Side-chain swaps in a nanobody modeled against an MptE-like domain protein

The surface covered by the binder combined a helical stretch, several loops and parts of strands, and presented acidic, basic and aromatic side chains. It belonged to a 6-hydroxymethylpterin diphosphokinase MptE-like domain-containing protein from Desulfovibrionaceae, and the binder was a 119-residue nanobody (VHH). All structures and changes in binding came from computation, not from measurement.

Target sequence: MLNITDFKDTHLGEAAWIVGNGPSLNQMDLRFLDGKVNFCMNRIYLGIDQFGFTPKYYTVEDNFVAEDTPEEINALPYCKFLPKDLNYCLGGGENVCWVDFLRRYETFPRFSPDAEELVYWGSTVTYLAIQLAYYMGCDPIYLIGVDFDYAVPGYATGPEITSQEADPNHFHPDYFGPGKRWHHPRLDLVGKAYIEARRFIEGRGRRIYNAGVGGKLSIFERVNYLDVR

Starting nanobody sequence: EVQLVESGGGLVQPGRSLTLSCAASGFTDTDRAMGWYRQAPGKQRELVAAILRDKTNYADSVKGRFTISRDNAKNSIYLQMNSLRPEDTALYYCARAEPEEYGFIEIVWGQGTQVTVSS

Computed backbone of the complex, before any changes:
Amino acid sequence: MLNITDFKDTHLGEAAWIVGNGPSLNQMDLRFLDGKVNFCMNRIYLGIDQFGFTPKYYTVEDNFVAEDTPEEINALPYCKFLPKDLNYCLGGGENVCWVDFLRRYETFPRFSPDAEELVYWGSTVTYLAIQLAYYMGCDPIYLIGVDFDYAVPGYATGPEITSQEADPNHFHPDYFGPGKRWHHPRLDLVGKAYIEARRFIEGRGRRIYNAGVGGKLSIFERVNYLDVR
Amino acid sequence: EVQLVESGGGLVQPGRSLTLSCAASGFTDTDRAMGWYRQAPGKQRELVAAILRDKTNYADSVKGRFTISRDNAKNSIYLQMNSLRPEDTALYYCARAEPEEYGFIEIVWGQGTQVTVSS
């Protein structure tokens, strides 16, 4: 098992690439990420052959993703940062670092100054990845595939959704295809979390940008990934 | 309201076996994780075993000795504890992960059943 303290400032001053799973990834050439400090999440593995890079760090925080695809997650060879409270369905291993992840807390949102102590929920796994990149000393932090846009189907009547069709919200139609569970998105909470991430990071003289193509994420300054790769 | 009632705890000698039972009620959704956690005096509560659908997960300290099972018809889970050791002495809690908004994990706990392994 990996210890979180072994990662503190291990990438000091290096750029980090936070790879969300939005459909905009299909419009980018991601091969440049191979060998870079990149943070991947959830069901990125459905696209690795297409994208042509090897994830360096992997994370998940959503219990439906973990409960519905535990064999796939457990089989991943990447360095994995997993919330401790998902140990009921996810396994340990030599490549696993368990993270103290606080889901419910007063004064939402908070951003962790020290991931070895605690990492805060921000309504998206991207926020968990940003906190890890910050802890590792990364600067700047680039987001790609974070489209900040969801199509919610008409049959979705509650906070939990079981898909009945191909997934239009991610790069792969089987991401949350028929039978997969996902949570009704709370872009209002995600937006608050991203605003706090920007405030925290920039307040300490570090930089965070949206390097994605398209999408509706305007909270972070946008840059062209072809200029900064 | 989800209620969980444990039974089957007791005093046993090292090397012996016990079966814990947890009767659950107050829900209609059988597709939720359930499990057993334990807390020894002065220690934090820790996962022992969990079951979700056909999949089971065990703490390393109990693998090969303990077996979790589920009977959906009786809304019950069980923990078969073999080759008990003094370090297995703890208060054992049944737990169920309940649906919650925004991907939160809300754990409902039973009252616990004491297992004491001592000669």

Residues were numbered sequentially along each chain, not by an antibody scheme. In the starting model, binder A33, L47 and A50 gathered around target Y88, CDR2 lay along target E67, D68 and E71, and CDR3 reached target R103, R104, W121 and R186. Each design was built from and compared with the best one so far, called the reference, which was initially the starting nanobody.

The Y102V swap replaced a CDR3 tyrosine that rested against target R186 and hydrogen-bonded to it. When modeled, it appeared to leave binding about the same, and it was not kept. The valine touched target W121 instead, and binder I105 gained contact with target Y88, so the new packing may have offset the loss.

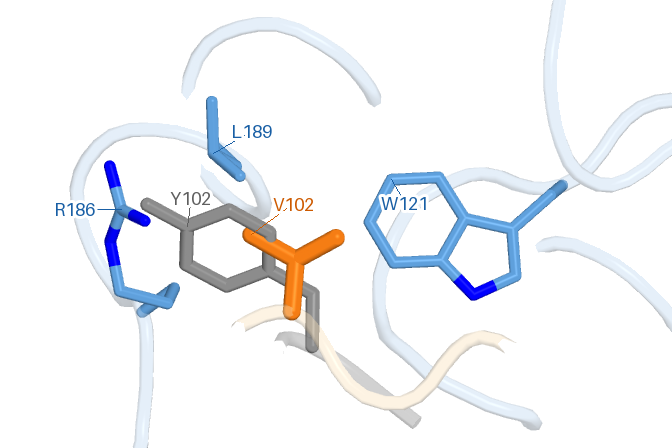
Close-up of Y102V, with the old side chain in gray, the new one in orange and target W121, R186 and L189 in blue. The close-ups each come from a single predicted structure, whose polar contacts are dashed; some don't hold up in repeat predictions, and the text doesn't count them.

G103H added a side chain to a CDR3 glycine that only grazed target N63, R103 and H183. Under this swap, predicted binding was essentially unaffected, and the reference stood. The histidine hydrogen-bonded to target E61, lay against W121 and H183, and bonded through its backbone to target R103. These added contacts did not explain the lack of a gain.

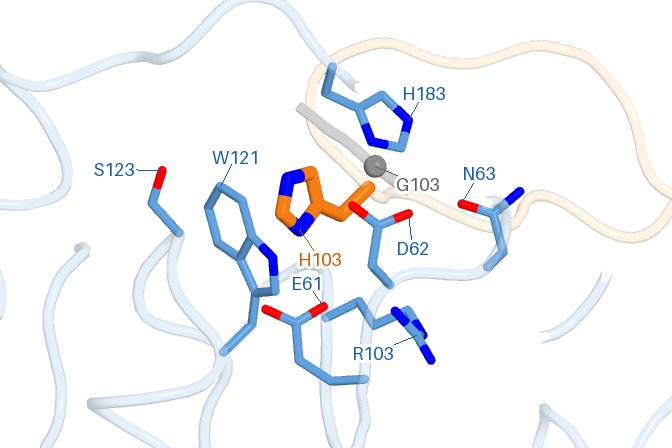
Close-up of G103H with target E61, D62, N63, R103, W121 and H183.

In CDR1, R32H replaced an arginine that formed a salt bridge with target E160 and sat near the like-charged target R181. Computed binding after the swap was about the same, and the arginine was retained. The histidine had no lasting target contact, while binder K55 reached target P70 and binder N57 and G103 gained hydrogen bonds. Relief from repulsion, or the gains elsewhere, may have balanced the lost salt bridge.

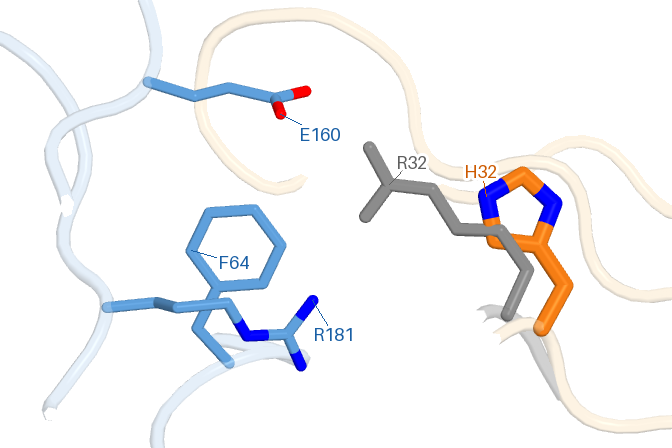
Close-up of R32H with target F64, E160 and R181.

A50V enlarged a CDR2 alanine that sat against target Y88. The mutant looked like a large step backward in the prediction and was discarded. It could not be placed reliably on the target, so its contacts were unknown. A branched side chain plausibly left too little room for the tyrosine ring.

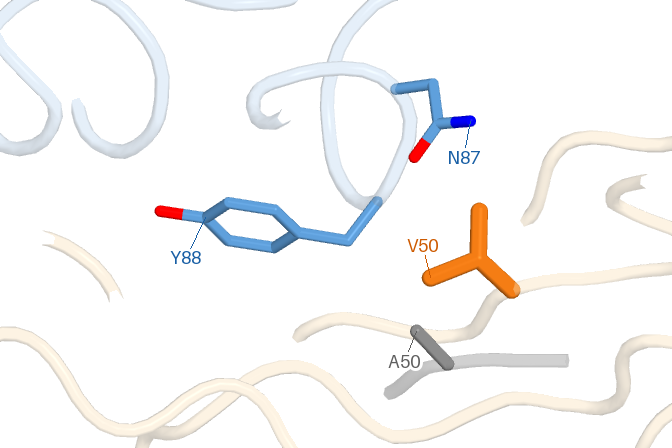
Close-up of A50V with target N87 and Y88.

R32G/I105N changed both the arginine paired with target E160 and a CDR3 isoleucine lying against target N63 and R103. The modeled pair appeared to impair binding and was not kept. The glycine made no consistent contact, and the asparagine hydrogen-bonded to target N63 and Y88. Binder Y37 also bonded to target N87, and binder E106 paired with target R104. A more flexible CDR1 or the loss of nonpolar surface in CDR3 could have outweighed these gains, but the swaps were not tested separately.

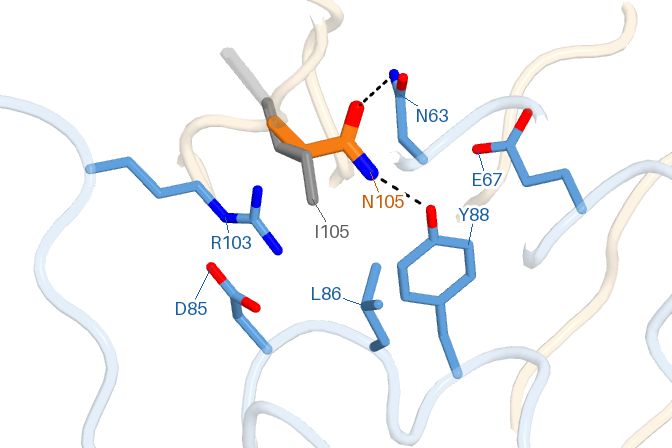
Close-up of I105N with target N63, E67, D85, L86, Y88 and R103.

K55H/G103N replaced a CDR2 lysine, salt-bridged to target E71, and the glycine that skimmed target N63, R103 and H183. Under these swaps, predicted binding was better, and the design became the reference. The histidine lay against target P70 and C89 and hydrogen-bonded to E71 and the C89 backbone. The asparagine hydrogen-bonded to target E61, D62 and W121, contacted W121 and H183, and bonded through its backbone to target R103. The backbone of binder Y102 gained a bond to target H183, while binder R53 lost its salt bridge to target D68. Both new residues seemed to pair close packing with well-placed polar groups, and neither could be credited alone.

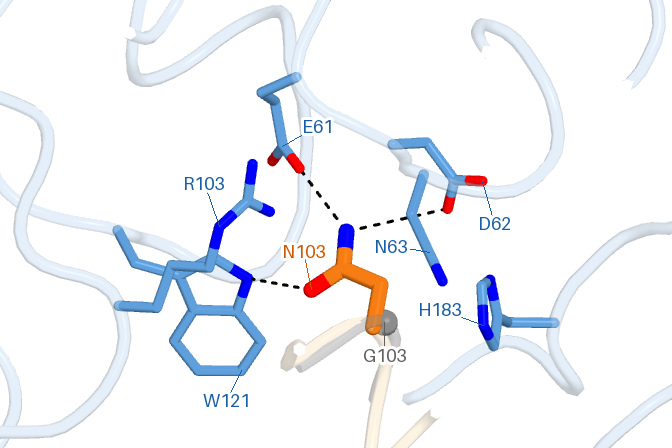
Close-up of G103N with target E61, D62, N63, R103, W121 and H183.

On this background, A33L lengthened a CDR1 alanine that touched target Y88. Predicted binding after the swap was much weaker, and the alanine stayed. The leucine reached target E67 as well as Y88, but binder A50 lost target Y88 and binder L47 lost target N87. Binder R53 regained target D68 while losing its bond to the E67 backbone. The extra bulk probably pushed neighboring binder residues away from the tyrosine's loop.

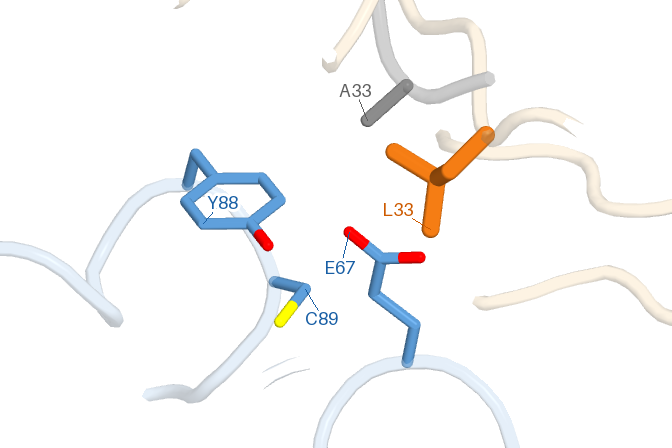
Close-up of A33L with target E67, Y88 and C89.

Y102F/N103I removed polar groups from adjacent CDR3 residues. The tyrosine now lay against target W121, R186 and L189, and the asparagine bonded to target E61, D62 and W121. In the prediction, the double mutant looked like a setback, and it was dropped. The phenylalanine only brushed target R186, and the isoleucine kept contact with W121 alone. Lost hydrogen bonding beside the acidic pair was a likely cause, although either swap could have contributed.

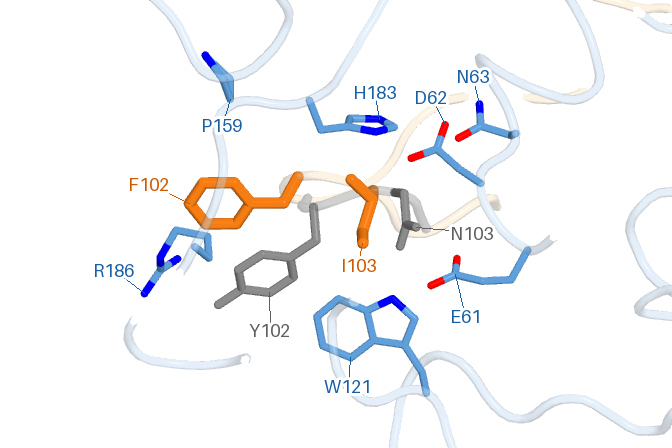
Close-up of Y102F/N103I with target E61, D62, W121, H183 and R186.

P99Y replaced a CDR3 proline in marginal contact with target E160. As modeled, it appeared to weaken binding and was not adopted. The tyrosine found no stable partner, and binder Y102 lost its backbone bond to target H183 and its contact with L189. Because proline restricts the backbone, it may have served mainly to hold the loop in shape.

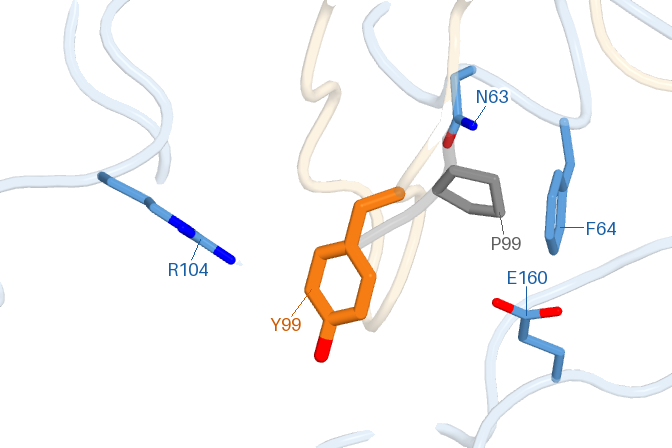
Close-up of P99Y with target N63, F64, R104 and E160.

R32H/F104W altered the arginine near target E160 and R181 and a CDR3 phenylalanine set against target R103, R104 and W121. Under the pair, computed binding was worse, and the reference was unchanged. The histidine again lacked a steady partner, and the tryptophan kept the target arginines but lost W121. Since R32H had been neutral in the starting nanobody, the larger ring was the likelier cause, though it was not tested alone.

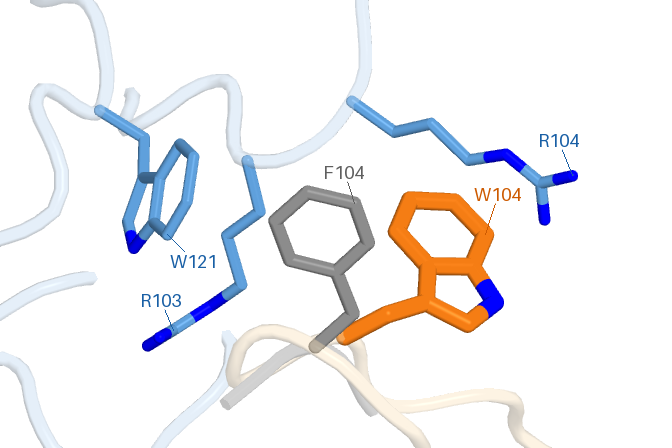
Close-up of F104W with target R103, R104 and W121.

I105R placed a charge where the isoleucine now contacted target N63 and Y88. Binding after this swap was predicted to be weaker, and it was set aside. The arginine hydrogen-bonded to target Y88 and the D85 backbone. Nearby, the backbone bond to target H183 moved from binder Y102 to N103, which no longer rested on target W121. The long polar side chain may have shifted CDR3 at a cost its new bonds did not repay.

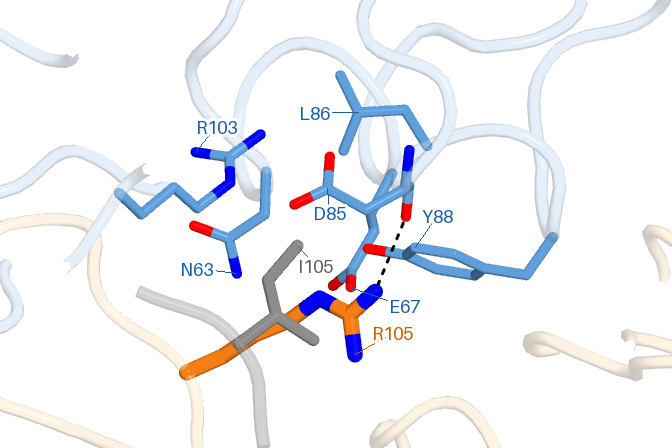
Close-up of I105R with target N63, E67, D85, L86, Y88 and R103.

F104Y added a hydroxyl to the ring that met target R103, R104 and W121. The modeled mutant looked like a step backward and was not retained. Like tryptophan, tyrosine held the arginines but lost W121. Binder N103 also lost W121, and binder Y102 lost its bond to target H183. The site apparently could not accept the hydroxyl without disturbing the neighboring residues.

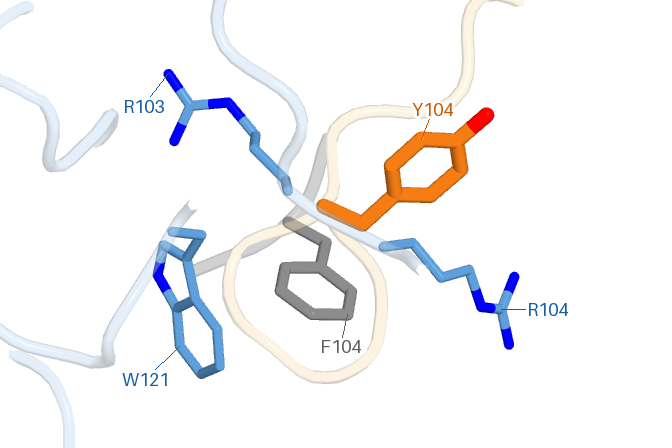
Close-up of F104Y with target R103, R104 and W121.

Y102W enlarged the residue that lay against target W121, R186 and L189 and bonded through its backbone to H183. In the model it appeared to impair binding, so the tyrosine remained. The tryptophan touched only target R186, and binder N103 gave up target W121 while gaining a bond to the target N63 backbone. Valine had been tolerated here before N103 was introduced, so the penalty may have reflected a bulky ring displacing that neighbor.

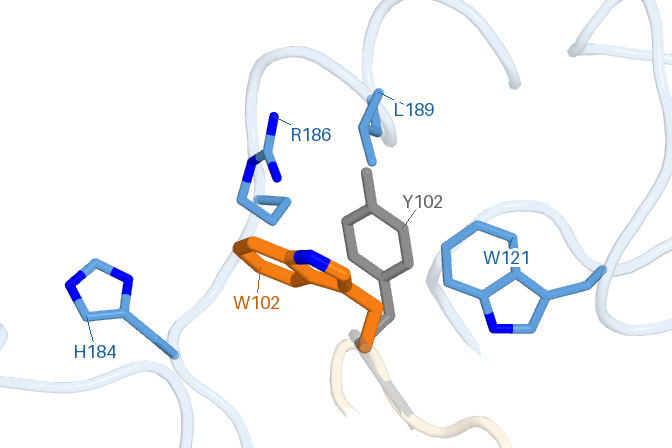
Close-up of Y102W with target W121, H184, R186 and L189.

A97V changed an alanine at the base of CDR3 that had no persistent contact with the target. Under this swap, predicted binding was far better, and the design became the reference, with K55H/G103N carried along. The valine reached target Y88. Its added methyl groups probably filled a gap beside the ring, whereas binder positions 33 and 50 had already been in contact as alanines.

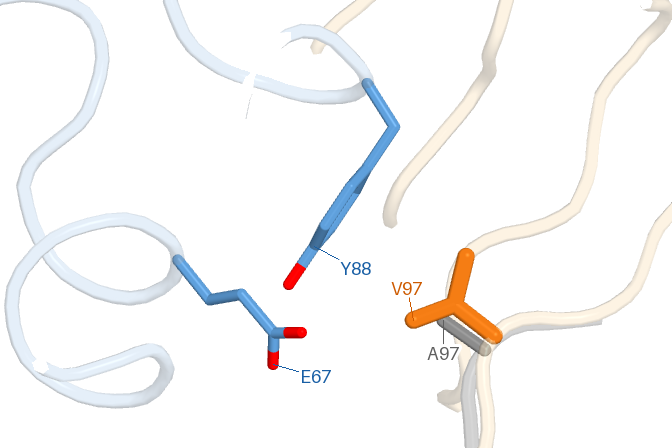
Close-up of A97V with target E67 and Y88.

L52D replaced a CDR2 leucine that leaned on target E67. Computed binding after the swap was weaker, and the leucine was kept. The aspartate brought a negative charge close to that glutamate. Repulsion and lost packing likely outweighed the salt bridges that re-formed from binder R32 to target E160 and from binder R53 to target D68.

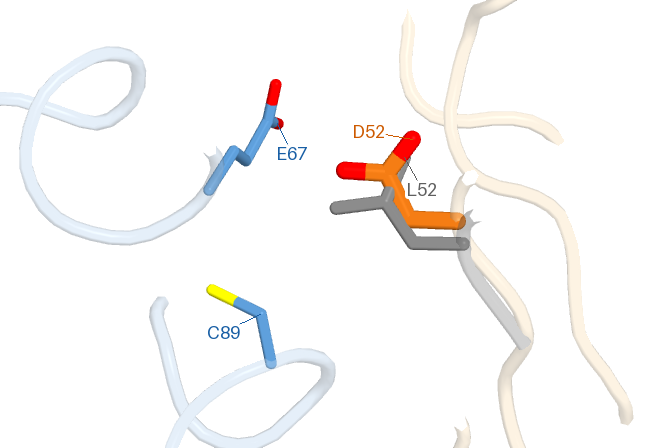
Close-up of L52D with target E67 and C89.

H55Y/F104Y exchanged the histidine that contacted target P70, E71 and C89 and the phenylalanine that met target R103, R104 and W121. By prediction, this mutant looked like a loss, and it was not kept. Binder Y55 preserved the packing and the bond to the target C89 backbone, but hydrogen-bonded to target N74 in place of E71. Binder Y104 again missed target W121, while binder Y102 and N103 lost bonds to target H183 and D62, respectively. F104Y had been unfavorable alone and could have accounted for the result, leaving the effect of H55Y unresolved.

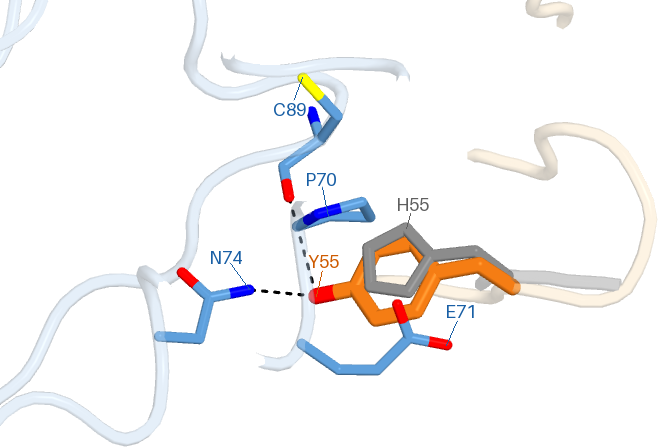
Close-up of H55Y with target P70, E71, N74 and C89.

The best design overall was K55H/A97V/G103N. It was predicted to bind far better than the starting nanobody, and its interface was modeled with confidence.

Final nanobody sequence: EVQLVESGGGLVQPGRSLTLSCAASGFTDTDRAMGWYRQAPGKQRELVAAILRDHTNYADSVKGRFTISRDNAKNSIYLQMNSLRPEDTALYYCARVEPEEYNFIEIVWGQGTQVTVSS

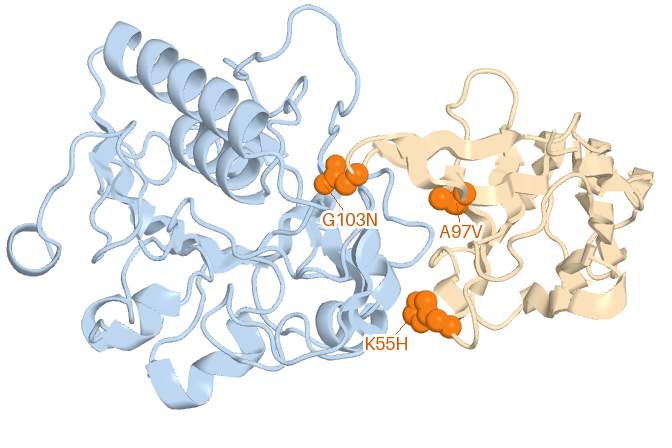
The whole final complex, with the target in pale blue, the binder in pale orange and the side chains changed by K55H/A97V/G103N as orange spheres.

Taken together, the predictions favored a closely fitted nonpolar cradle for target Y88, formed by binder A33, L47, A50 and V97. The largest effects arose there: valine helped at position 97, where alanine fell short of the ring, while added bulk at 33 or 50 was heavily penalized. In CDR2, the favored design had leucine at 52 against target E67, with R53 and N57 bonding to the target backbone. Histidine at 55, beside target P70, E71 and C89, was favored jointly with asparagine at 103, a compact hydrogen-bonding partner for target E61, D62 and W121. Binder Y102 and F104 completed the packing around target W121, probably supported by proline at 99 and a nonpolar isoleucine at 105.

The predictions disfavored an acid at binder position 52, larger rings at 102 or 104, tyrosine at 99 and arginine at 105. Extra hydrogen bonds and salt bridges did not by themselves signal a gain, and the favored swaps added contacts while preserving the fit around target Y88 and W121.